Scientist: The target is a bacterial DUF559 domain-containing protein, possibly a single domain of it: MRYRRIRGTTPEIEAAARRLRANLTPAEATLWEALKGKQLDGFKFRCQHPVEQFILDFYCPSYKLVVEIDGEIHRDRQEYDQARTEKLETLGYRVIRFSNDEVIHNLGDVLERIRAQLRSP

The starting design is a 64-residue minibinder: MEELKKELKKVLEEGKKLSEEEGKALIMKFYRENLAFAKPEDRKEFAKLFLKALDEIEEYFKSQ

Where does it sit?

Colleague: Its second and third helices cover the target's helical stretch from E12 to L20, and the loop between them reaches target Q53, F54, I55 and Y80. All structures and binding effects here are computed predictions, not laboratory measurements.

Scientist: Each candidate alters the template, the best design so far. In the binder's third helix, P40 has no steady contact and K44 touches target E12. What's the verdict on P40K with K44A?

Colleague: Favorable: stronger predicted binding, so this becomes the template. A44 touches target T10 and E12, while K40 finds no steady partner. A smaller side chain may allow a closer fit, but neither substitution is tested alone.

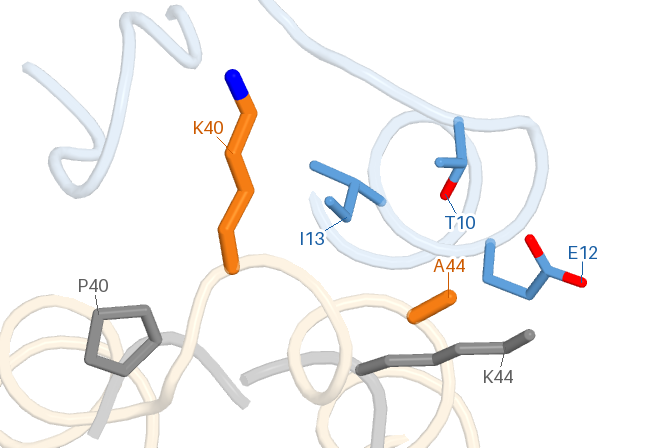
K44A and P40K near target T10, E12 and I13, with old side chains gray, new ones orange and target residues blue. Here and below, any dashes link polar atoms that lie close in one sampled model; the text goes by what most predictions agree on, which may be fewer bonds.

Scientist: In the second helix, K24 hydrogen-bonds to target N23 and E33 grazes target Y80. Which way does binding move with K24D and E33R?

Colleague: Sharply downward in the prediction, with no reliable placement of the binder. Both charges are reversed, and either could be responsible.

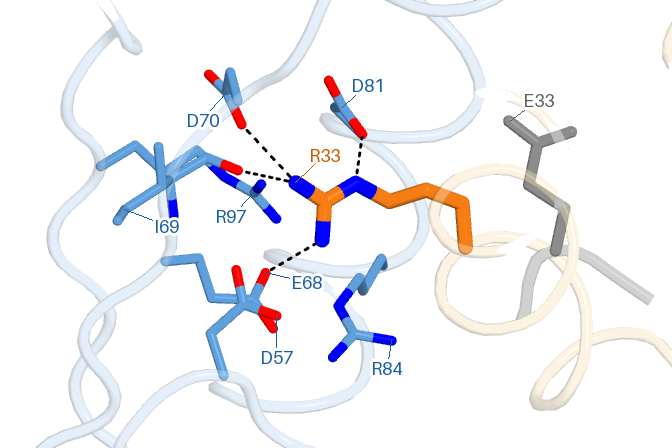
E33R with target D57, E68, D81 and R84.

Scientist: Loop residue A36 brushes target Q53, and third-helix L51 rests on target A15, A16 and R19. Do A36I and L51A make the binder less sticky?

Colleague: Yes, it is predicted to be far less sticky, and its position becomes uncertain. Alanine may leave a hydrophobic gap, or branched isoleucine may crowd the loop.

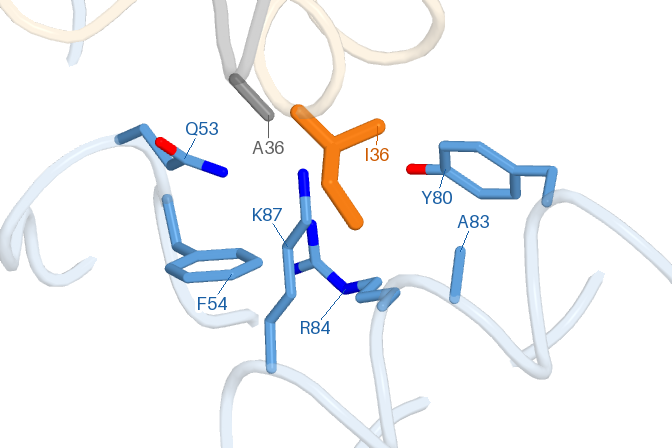
A36I with target Q53, F54 and Y80.

Scientist: E33 skims target Y80, and third-helix F50 lies against target A16 and L20. Do E33G and F50Y render the binder less effective?

Colleague: Yes, far less in the model, which finds no convincing arrangement. Glycine may loosen the helix, or tyrosine's hydroxyl may suit that nonpolar patch poorly.

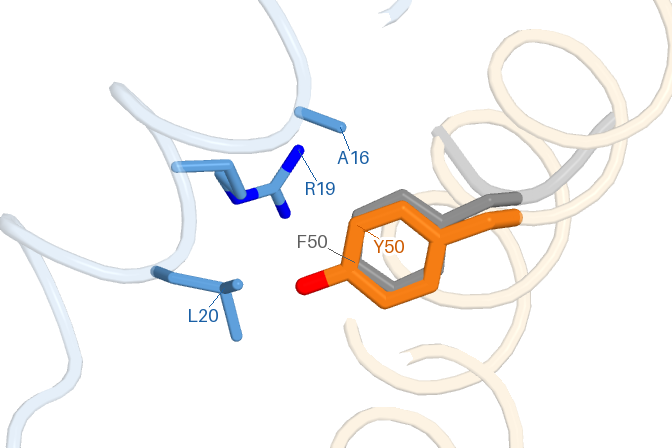
F50Y with target A16, R19 and L20.

Scientist: Second-helix R32 touches target L20, forms salt bridges with E28 and D57, and hydrogen-bonds to Q48. Third-helix A47 meets target E12 and I13. With R32V and A47I, is the complex more or less stable?

Colleague: Much less stable, as modelled, with no dependable pose. Valine cannot replace arginine's polar bonds, and isoleucine may not fit where alanine does.

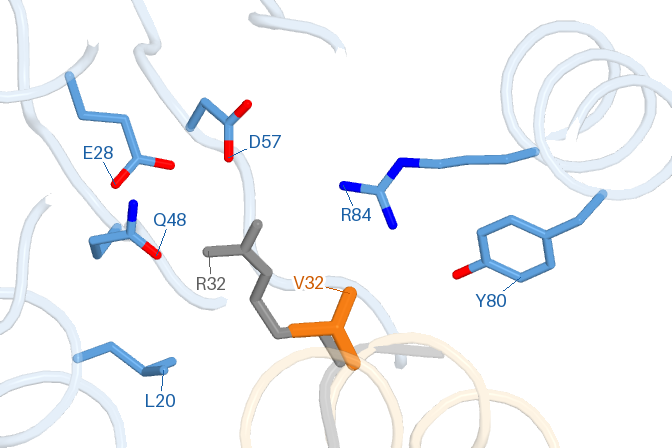
R32V laid onto the template's pose, with target L20, E28, Q48 and D57.

Scientist: Third-helix L54 leans on target R19, and D55 forms a salt bridge with it. How do L54A and D55G fare?

Colleague: Predicted binding is far weaker, and no trustworthy complex emerges. Shortening both probably strips packing and charge pairing from that arginine.

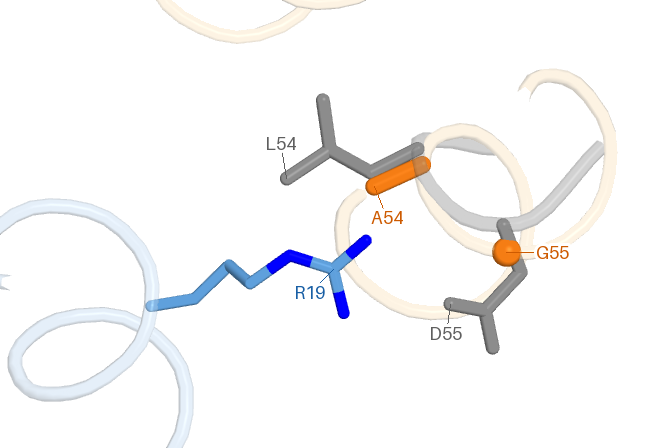
L54A and D55G with target R19.

Scientist: Back to A36, which hardly reaches target Q53. Which direction does A36M alone take binding?

Colleague: Steeply upward in the prediction, giving a new template. M36 packs against target F54, Y80, A83 and R84 and makes a backbone-to-backbone hydrogen bond with Q53. Binder L35 also gains target F54. The long, flexible side chain seems to fill space that alanine leaves empty.

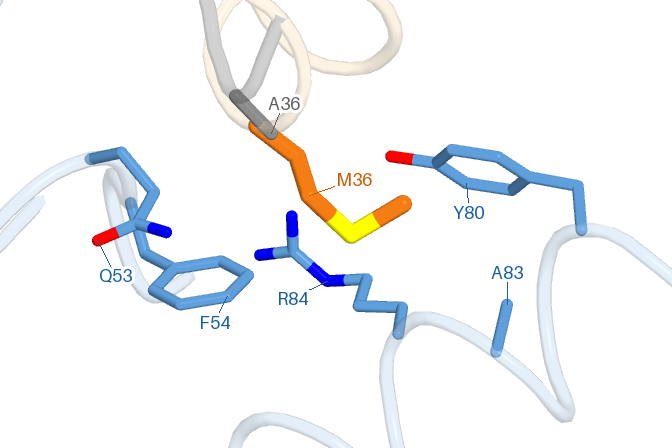
A36M with target Q53, F54, Y80, A83 and R84.

Scientist: Loop residue L35 touches target Q53, F54 and I55, while third-helix E58 pairs with target R19. Is the binder less sticky with L35Q and E58D?

Colleague: Yes, much less, by prediction. D58 keeps the salt bridge and Q35 hydrogen-bonds to target I55's backbone, but binder K24 and M36 lose their hydrogen bonds. Giving up leucine's hydrophobic packing is the likelier cost.

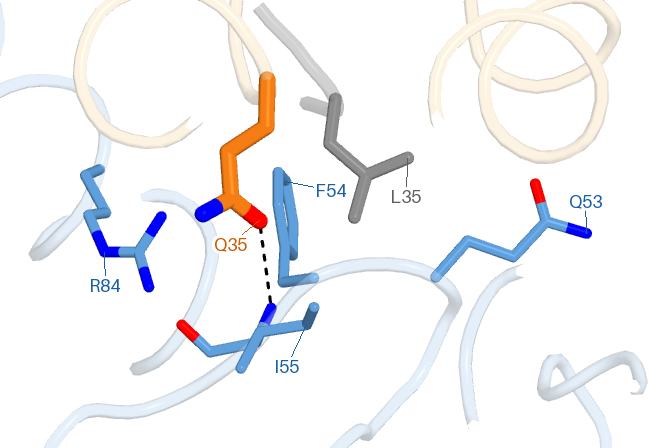
L35Q with target Q53, F54 and I55.

Scientist: Loop residue A38 has no steady partner, and third-helix R43 touches and hydrogen-bonds to target Q53. Do A38F and R43P make it less effective?

Colleague: Yes, computed binding falls a long way. F38 finds no lasting contact, P43 only packs against Q53, and binder L35 loses target Q53 and F54. Proline may distort the helix and neighboring loop.

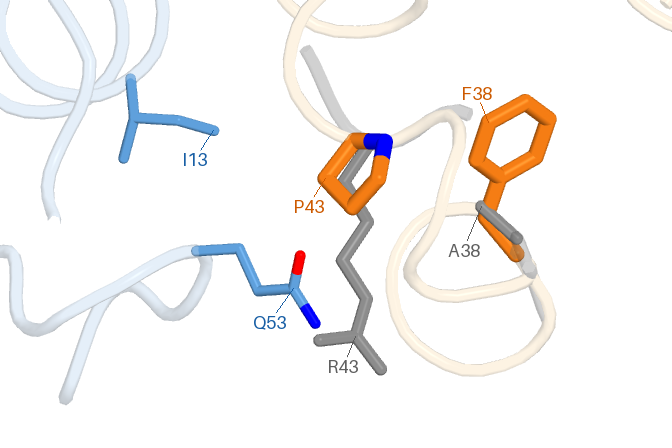
R43P and A38F near target I13 and Q53, with the old binder laid onto the new pose.

Scientist: In this template, E33 bridges to target R77 and touches Y80, and D55 bridges to target R19. What do E33K and D55E do to the complex's stability?

Colleague: It is expected to be less stable. Both salt bridges disappear, leaving only glancing contacts. Lysine has the same charge as R77, and glutamate's extra length may spoil the geometry at R19.

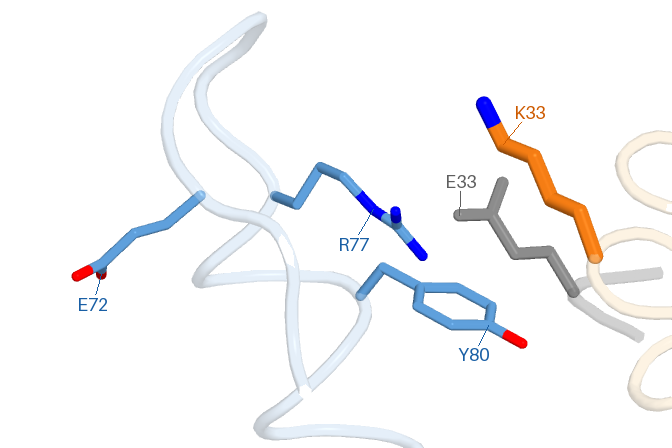
E33K with target E72, R77 and Y80.

Scientist: K24 hydrogen-bonds to target N23, and loop residue F37 rests on target Y80. What's the verdict on K24H with F37M?

Colleague: Strongly unfavorable for predicted binding. Both new residues barely reach the target, and binder M36 loses its backbone bond. Lysine's reach or phenylalanine's ring may be needed.

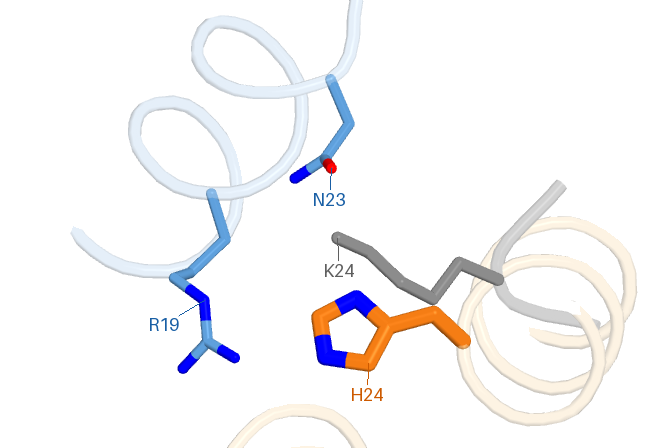
K24H with target R19 and N23.

Scientist: Second-helix M28 touches target L20 and N23. Where does M28T send binding?

Colleague: Downward, in the model. T28 keeps only L20, binder Y31 and R32 both lose that leucine, and M36's backbone bond goes. Threonine seems too short to support the surrounding packing.

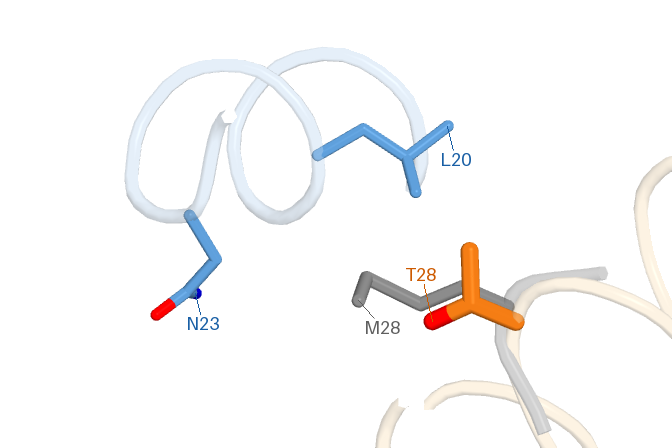
M28T with target L20 and N23.

Scientist: E33 pairs with target R77 and touches Y80, and A47 sits against target E12 and I13. Do E33L and A47S reduce stickiness?

Colleague: Yes, the prediction is less sticky. L33 keeps Y80 but cannot form the salt bridge, a plausible cost. S47 retains alanine's contacts, though binder L35 loses target F54 and L51 loses target A16.

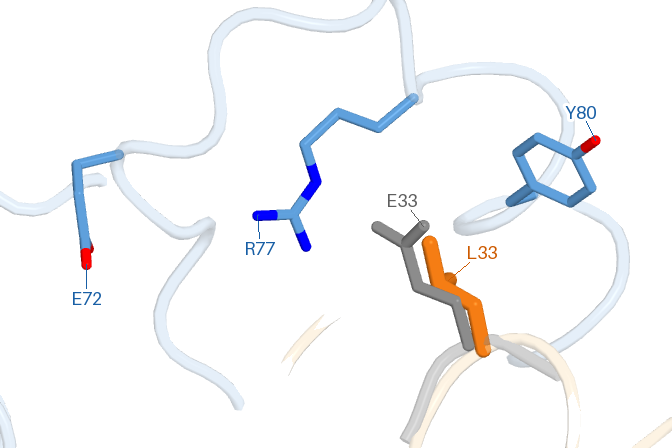
E33L with target E72, R77 and Y80.

Scientist: K24 bonds to target N23, and M28 covers target L20 and N23. Is the binder less effective with K24M and M28K?

Colleague: Yes, predicted binding weakens. M24 only grazes target R19 and N23, and K28 keeps just L20. The swap probably suffers from loosening both holds on N23.

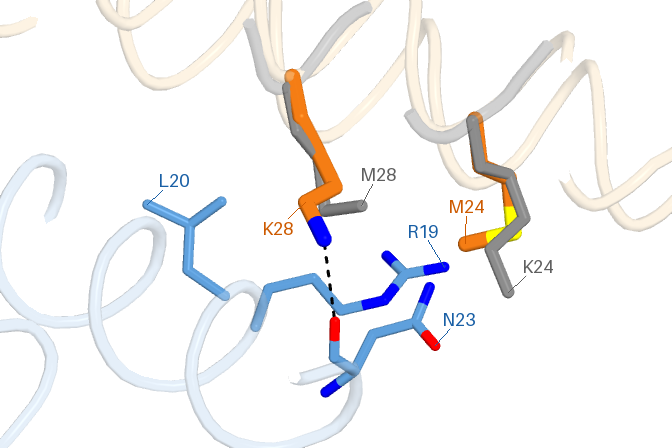
M28K and K24M with target R19, L20 and N23.

Scientist: A38 lacks a steady contact, and R43 touches and hydrogen-bonds to target Q53. Would A38Y and R43A leave the complex more or less stable?

Colleague: More stable, as computed, and this becomes the template. The binder shifts: Y38 packs against target Y80 and A83 and makes a backbone hydrogen bond to Q53, which A43 still touches. Binder R32 gains a bond to target N23's backbone, while K24 loses its bond and E33 its salt bridge. Tyrosine's packing may outweigh those losses, though the smaller alanine could be what allows the shift.

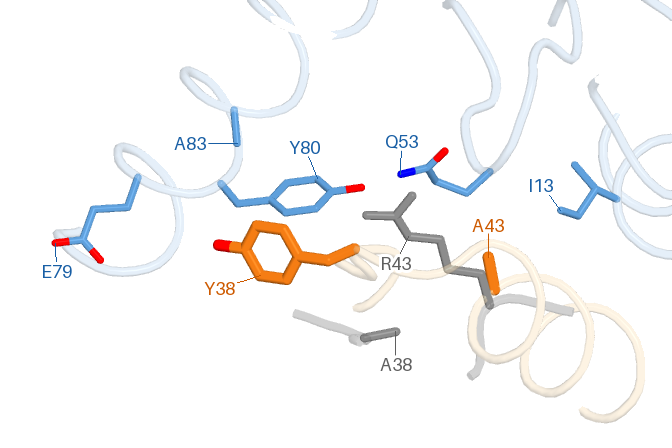
R43A and A38Y near target Q53, Y80 and A83, with the old binder laid onto the new pose.

Scientist: K40 now touches target T9, T10, E52 and Q53, with a salt bridge to E52. F50 lies on target A16 and R19. What's the verdict on K40Y with F50H?

Colleague: Far weaker predicted binding, with no credible placement. Tyrosine forfeits the charge pair and histidine makes a hydrophobic contact more polar, so either might explain it.

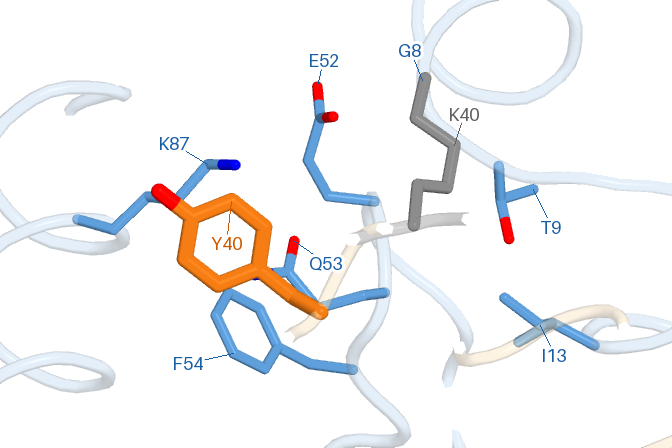
K40Y laid onto the template's pose, with target T9, E52 and Q53.

Scientist: Which design is best overall?

Colleague: The one carrying A36M, A38Y, P40K, R43A and K44A, with a confidently modelled interface and far better predicted binding than the start: MEELKKELKKVLEEGKKLSEEEGKALIMKFYRENLMFYKKEDAAEFAKLFLKALDEIEEYFKSQ

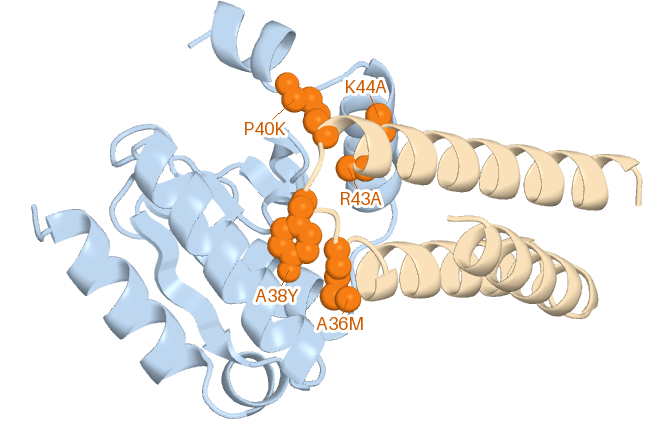
The final complex, with the target pale blue, the binder pale orange and side chains that differ from the start as orange spheres.

Scientist: So what does this target want from a binder?

Colleague: The predictions favor hydrophobic side chains at binder M28, Y31, L35, F50, L51 and L54, covering target A15 to L20 and I55. In the loop, they favor large residues, M36 and Y38, against target Y80, while alanines at 43, 44 and 47 sit close to target Q53 and I13. Charges complete the site: binder R32 pairs with target E28, K40 with target E52, and D55 and E58 with target R19.

They disfavor shortening M28, and appear to disfavor polar groups at 35 or 50, losing those charge pairs, and putting glycine or proline within the helices. The evidence is clearest for methionine at 28 and 36, since every other substitution comes paired with a second.